Q: The target is a TfoX N-terminal domain-containing protein from Rhodobacterales: MSVSDDEIAHVYEVFDAIGGLSHRKMMGGASFYCEGQIFAILSSDGRIFLKAKGPFAESLAAEGSTKFEMEGGRGMHYWTLPDAALDDPDLAADWGRRALAAL

The starting binder is a nanobody: QVQLVETGGGLVQPGGSLRLSCTASGFTFDEYLMNWVRQAPGKGLEWLSLITKSGRSTSYADSVKGRFTISRDNAKNTLYLQMNSLQPDDTAVYFCARRDRFRRGRRRSSIAHWGQGTQVTVSS

Co-folded model of the target and the binder:
Amino acid sequence: MSVSDDEIAHVYEVFDAIGGLSHRKMMGGASFYCEGQIFAILSSDGRIFLKAKGPFAESLAAEGSTKFEMEGGRGMHYWTLPDAALDDPDLAADWGRRALAAL
Amino acid sequence: QVQLVETGGGLVQPGGSLRLSCTASGFTFDEYLMNWVRQAPGKGLEWLSLITKSGRSTSYADSVKGRFTISRDNAKNTLYLQMNSLQPDDTAVYFCARRDRFRRGRRRSSIAHWGQGTQVTVSS
């Protein structure tokens, strides 16, 4: 199942406050970049994930985020964007900037 | 009541340029991501471009990337599409479009509001 243009537009809306966004369609989903640096993905089922490991991933887990699960995939360092950020662009941008800073 | 009014269409020769405008009223324009779409004769809708509410991010369909530029002026409630290097295949009715905002937990949204469109004809 592949993501729609509507779902891609939603991610631009969620992270608008960061600026400099771009994306690339891949494997039924899309990857998102800020000024060329990958920081997020949109999975084929429409969920938004931030690139995260270590202490940053622990911060996401504390907010109820779950790790991206893929059959046979180990070392996948993507965690769901906290639900509160989906309707709050300033909060989403804060999480996105933290993801960019933790790279 | 949401209103979107497209202007700037017309007849142009291949290789030419046009600038489309879309004036918005009836909603808080600077709170919405905006889109351009088109419909060629006998064809379905083709999404062309988006611009975020602040204008800080844009995206384009491959068919128009490098030739078309989306922009907005939030003080004037106006969305623009600069179209360069126009070809006969660009002949279509062009629509400015607004989506409803996503709600928490929803996977899909749809374009809910569009204008009447403006005709662009590229012919020698």

Numbering sequentially along each chain, where do they meet?

A: The nanobody covers an acidic target helix from Asp6 to Asp16. CDR1 touches its middle, CDR2 lies over target Tyr12 and Asp16, and CDR3 reaches target Asp6, His10, Asp83 and Asp87. All structures and binding changes here are computed predictions, not measurements.

Q: What happens with the binder mutations T52F, R99H, R104H and S109Q?

A: Binder Thr52 packs against target Tyr12 and hydrogen-bonds to Asp16. The arginines form salt bridges with target Asp6 and Asp83, and the serine grazes Asp6. Predicted affinity falls, and no reliable pose emerges. Losing three polar partners for acidic residues may be why.

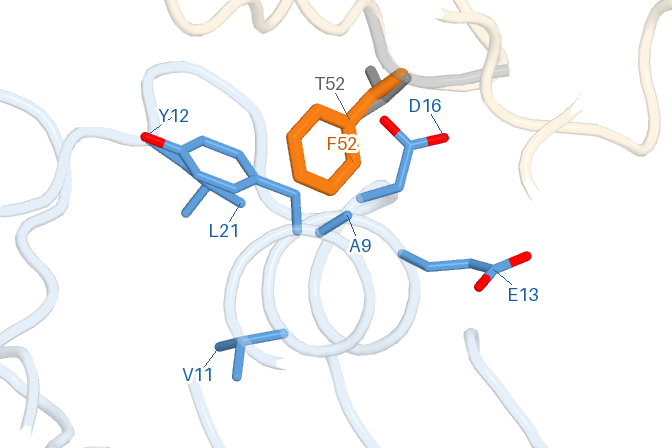
T52F, overlaid on the earlier pose near target Tyr12 and Asp16, with the old side chain gray, the new orange and the target blue. In every panel, a dashed line is a polar contact in that particular model; only those that persist from model to model count as bonds in the text.

Q: And L33Y, S54I, R101Y and F102H?

A: The leucine rests on target Ala9 and Glu13, the serine hydrogen-bonds to Asp16, the arginine brushes Glu13, and the phenylalanine covers Asp6 and His10. This step is expected to hurt. Its pose is uncertain, but isoleucine cannot replace the serine's hydroxyl, a plausible cost.

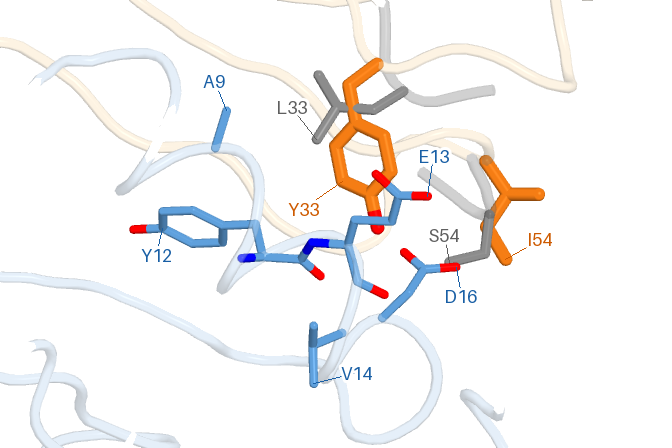
L33Y and S54I beside target Ala9, Glu13 and Asp16.

Q: How about S57D, S59E and R101I?

A: Both serines lie against target Tyr12, the first also bonding to Leu21's backbone, while the arginine skims Glu13. Predicted affinity falls, with no dependable placement. Two new carboxylates may be repelled by this acidic surface.

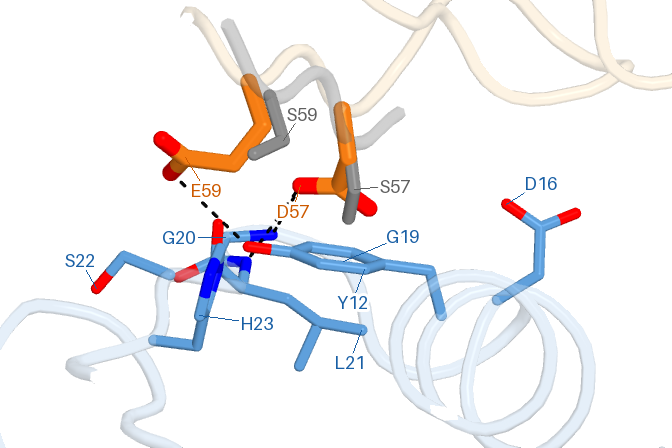
S57D and S59E near target Tyr12, Asp16 and Leu21.

Q: What do F102I and R104G do?

A: The phenylalanine contacts target Asp6 and His10, the arginine Asp83 and Asp87. Predicted affinity holds about level, so the start remains the current lead. Binder Ile102 finds no lasting partner, and the glycine's backbone bonds to target Asp87. The original side chains seem dispensable here.

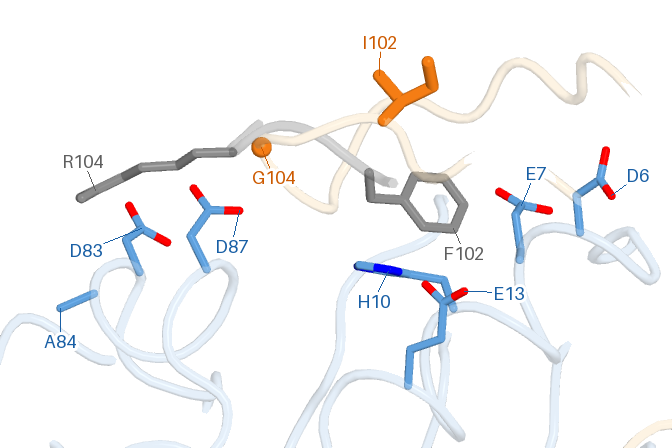
F102I and R104G with target His10, Asp83 and Asp87.

Q: And F102Y with R107Y?

A: That phenylalanine sits on target Asp6 and His10, and the arginine just reaches Met1 and Glu7. Expected binding is essentially unchanged, and neither mutation is kept. Neither tyrosine settles on the target, suggesting the hydroxyls add little.

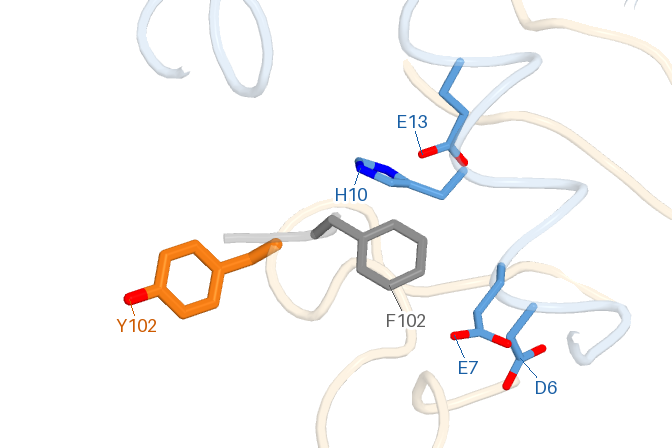
F102Y near target Asp6 and His10.

Q: What about K53A, S54T, R99Y and R106G?

A: The lysine grazes target Asp16 and Pro89, and the serine hydrogen-bonds to Asp16. Binder Arg99 pairs with target Asp6, while binder Arg106 has no stable partner. Predicted affinity rises sharply, making this the current lead. Binder Ala53's backbone bonds to target Asp16, the threonine keeps serine's bonds while adding packing, and binder Tyr99 leans on target Asp6. A snugger fit around that Asp16 may contribute, though no mutation is isolated.

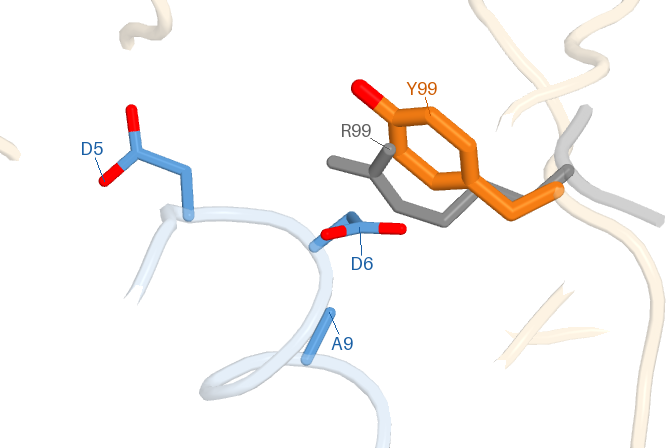
R99Y beside target Asp5, Asp6 and Ala9.

Q: From there, what of L33H, L50W, Y99F and R104G?

A: Both leucines cover target Ala9 and Tyr12, the first also Glu13. The tyrosine meets target Asp6, and the arginine now lacks a regular partner. Predicted affinity falls steeply, leaving the pose unresolved. Polar histidine and bulky tryptophan may fit the leucines' patch poorly.

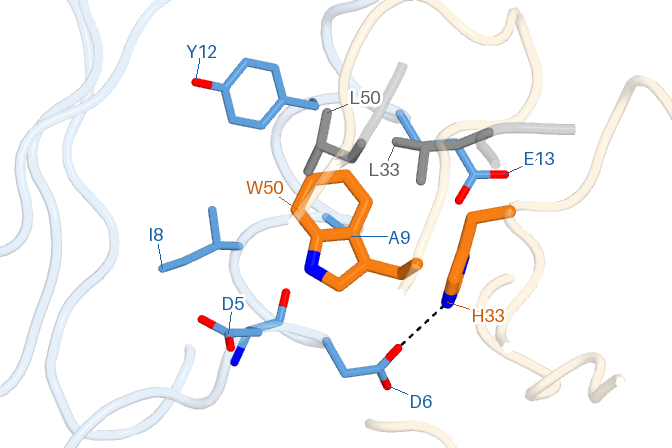
L33H and L50W near target Ala9, Tyr12 and Glu13.

Q: How do L50A, T52Q, S57M and R108K fare?

A: The leucine, threonine and serine surround target Tyr12. The threonine also bonds to target Asp16 and the serine to the Gly20 and Leu21 backbone, while the arginine brushes His10. The set is expected to hurt badly. No trustworthy pose results, possibly because longer side chains displace two closely fitted hydroxyls.

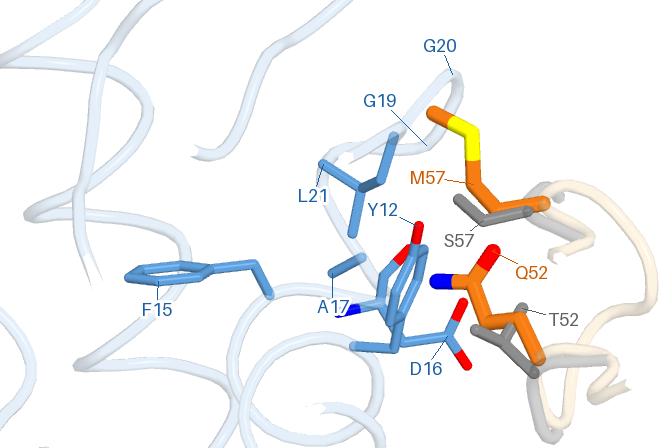
S57M and T52Q, overlaid on the earlier pose near target Tyr12, Asp16 and Leu21.

Q: And D30S, S109L and A112S?

A: Of these, only binder Ser109 reaches the target, lightly, at Asp6. Predicted affinity rises, and all three join the current lead. Binder Leu109 packs against target Ala9, His10 and Glu13, with a backbone bond to Asp6. Binder Arg104 gains a salt bridge to target Asp87, and binder Arg107 reaches target His10 and Gly46, though binder Leu33 leaves target Ala9. Better seating of CDR3 is a likely explanation.

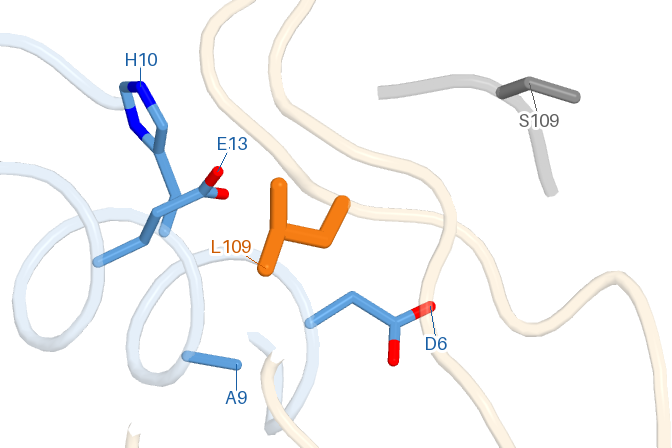
S109L near target Ala9, His10 and Glu13, with the old binder overlaid on the new pose.

Q: What follows from A53G, T54S, F102P and G106S?

A: The alanine and threonine hold target Asp16. The phenylalanine now spans target His10, Leu86 and Asp87, and the glycine skims His10. Predicted affinity falls. Contact with target Asp16 thins, proline reaches only His10 and Glu13, and the Asp87 salt bridge disappears. Any of these losses could matter.

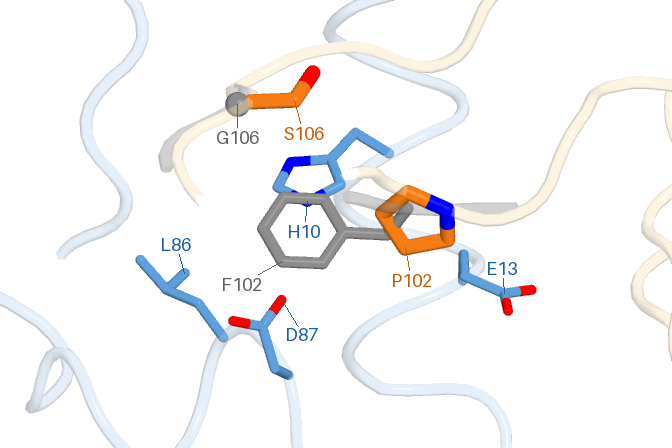
F102P and G106S with target His10, Leu86 and Asp87.

Q: What about Y99R, G105A and L109S?

A: The tyrosine bonds to target Asp6 and touches Ala9, the glycine has no settled contact, and the leucine covers Ala9, His10 and Glu13. Predicted affinity barely moves, so the current lead stands. Binder Ser109 only grazes the target, but binder Arg99 forms a salt bridge with target Asp6, perhaps offsetting the lost packing.

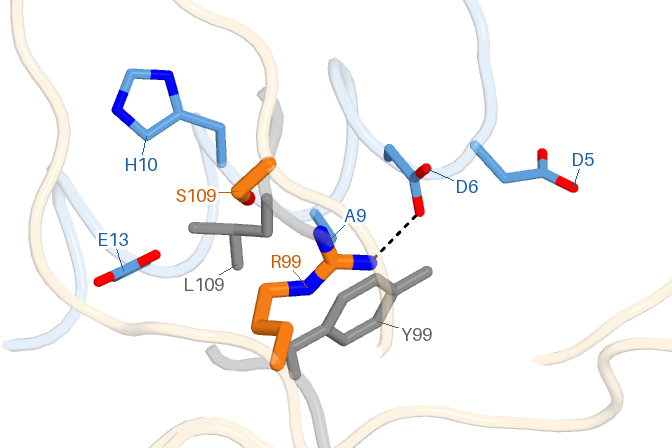
Y99R and L109S near target Asp6, Ala9 and His10.

Q: And A53R, T54S and L109S?

A: The alanine and threonine bond to target Asp16, and the leucine lies along the helix. Here predicted affinity falls a long way, with no credible pose. Arginine may crowd CDR2 while nothing compensates for the missing leucine.

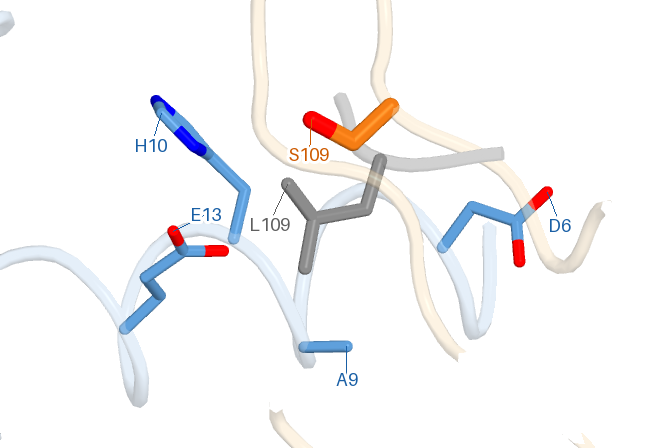
L109S beside target Ala9, His10 and Glu13.

Q: How about T54S, F102P and L109R?

A: The threonine sits on target Asp16, the phenylalanine on His10, Leu86 and Asp87, and the leucine on Ala9, His10 and Glu13. These mutations are expected to hurt. Binder Arg109 gains a salt bridge to target Glu13, but proline touches only His10, and bonds to target Gly20 and Asp87 vanish. The losses apparently outweigh the new charge pair.

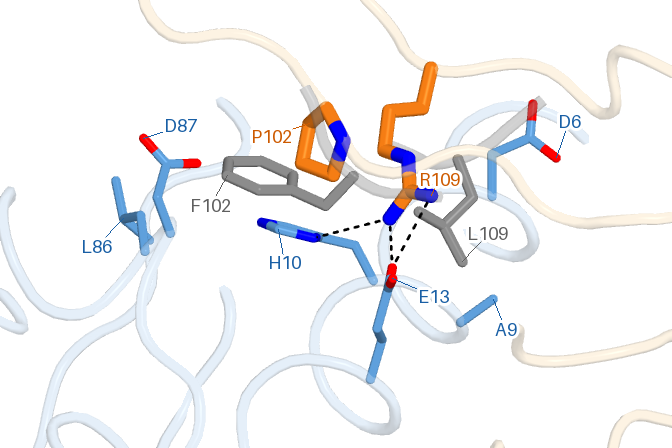
L109R and F102P with target His10, Glu13 and Leu86.

Q: What do R56I and Y99V do?

A: The arginine lies over target Gly19 and bonds to Gly20, backbone to backbone. The tyrosine engages target Asp6 and Ala9. Predicted affinity falls heavily. With no reliable pose the cause is unclear, though valine may be too short to replace tyrosine.

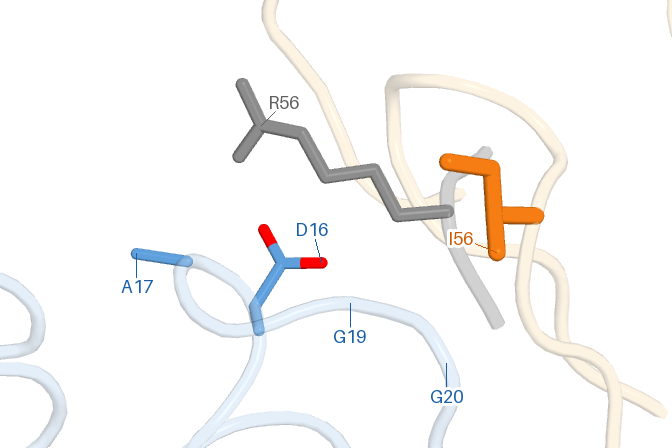
R56I near target Gly19 and Gly20.

Q: And L33I, R101H and L109F?

A: All three old residues meet target Glu13, the arginine only faintly, and binder Leu109 also covers target Ala9 and His10. This step is expected to hurt greatly. Isoleucine adds target Tyr12 and histidine bonds to Glu13, but phenylalanine touches only His10. Binder Tyr99 and Arg107 also lose contacts, so CDR3 may sit less well.

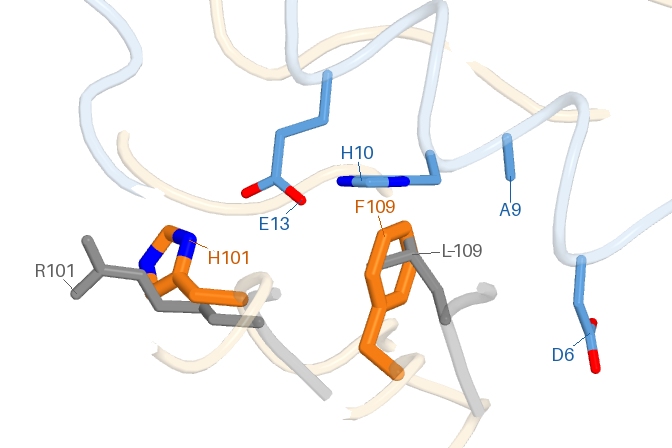
L109F and R101H beside target His10 and Glu13.

Q: What happens with S59L and L109Y?

A: The serine touches target Tyr12, and the leucine spans Ala9, His10 and Glu13. Predicted affinity rises, giving a new current lead. Binder Leu59 covers target Tyr12 and His23, while binder Tyr109 keeps the helix packing and hydrogen-bonds to target Glu13. Binder Arg104 adds contacts with target Asp83 and Leu86, although binder Arg107 loses its hold. Broader packing and the new hydroxyl may both help.

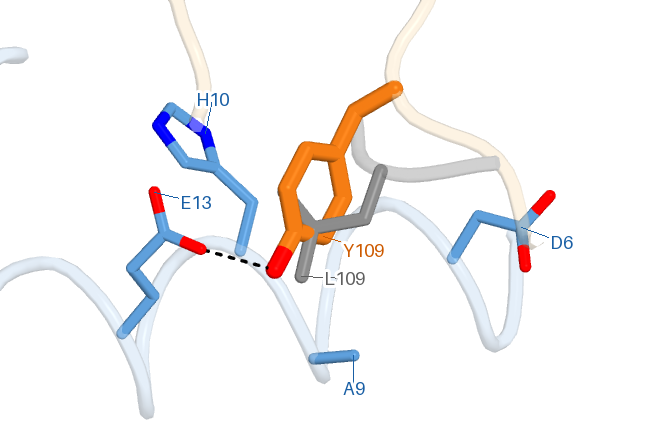
L109Y with target Ala9, His10 and Glu13.

Q: And S57K, Y99R, Y109F and S110R?

A: Binder Ser57 bonds to target Leu21's backbone, the tyrosines bond to target Asp6 and Glu13, and the other serine brushes Asp6. Predicted affinity falls sharply, and the pose is undetermined. Added positive charge seemingly cannot make up for the lost hydroxyls or possible crowding.

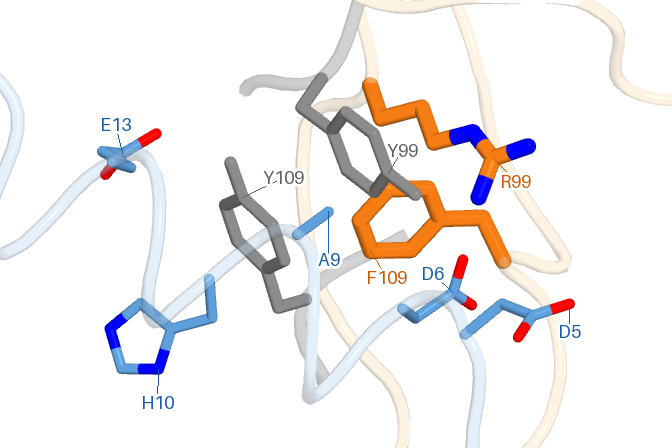
Y99R and Y109F, overlaid on the earlier pose near target Asp6 and Glu13.

Q: Which design comes out best?

A: The one carrying D30S, K53A, S54T, S59L, R99Y, R106G, S109Y and A112S. Its modelled interface is confident, and its predicted binding is far better than the start's: QVQLVETGGGLVQPGGSLRLSCTASGFTFSEYLMNWVRQAPGKGLEWLSLITATGRSTLYADSVKGRFTISRDNAKNTLYLQMNSLQPDDTAVYFCARYDRFRRGGRRYSISHWGQGTQVTVSS

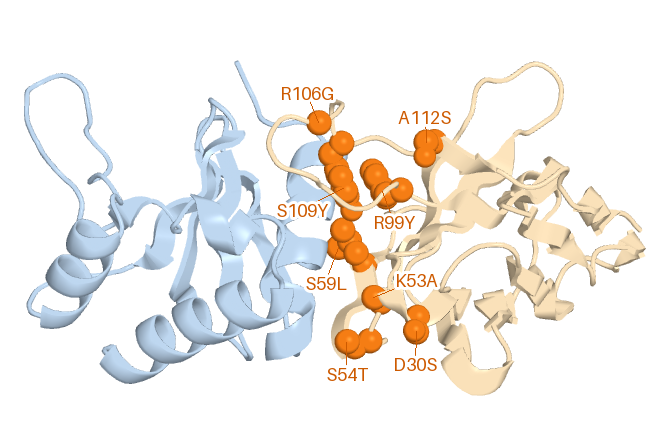
The final complex, with the target pale blue, the binder pale orange and side chains that differ from the start as orange spheres.

Q: So what does this target want from a binder?

A: The predictions favor small residues in CDR2: binder Thr52, Ala53 and Thr54 around target Asp16, and binder Ser57 against target Leu21's backbone. Leucines at binder positions 33, 50 and 59 cover target Glu13, Ala9 and Tyr12. In CDR3, they favor tyrosines at 99 and 109, which combine helix packing with hydrogen bonds to target Asp6 and Glu13, although arginine at 99 is tolerated in one combination. Binder Phe102 and Arg104 extend the interface to target Leu86 and Asp87.

They disfavor bulky residues at binder positions 52 and 57, acids at 57 and 59, proline at 102 and phenylalanine at 109. Because the mutations come in groups, each preference is an inference.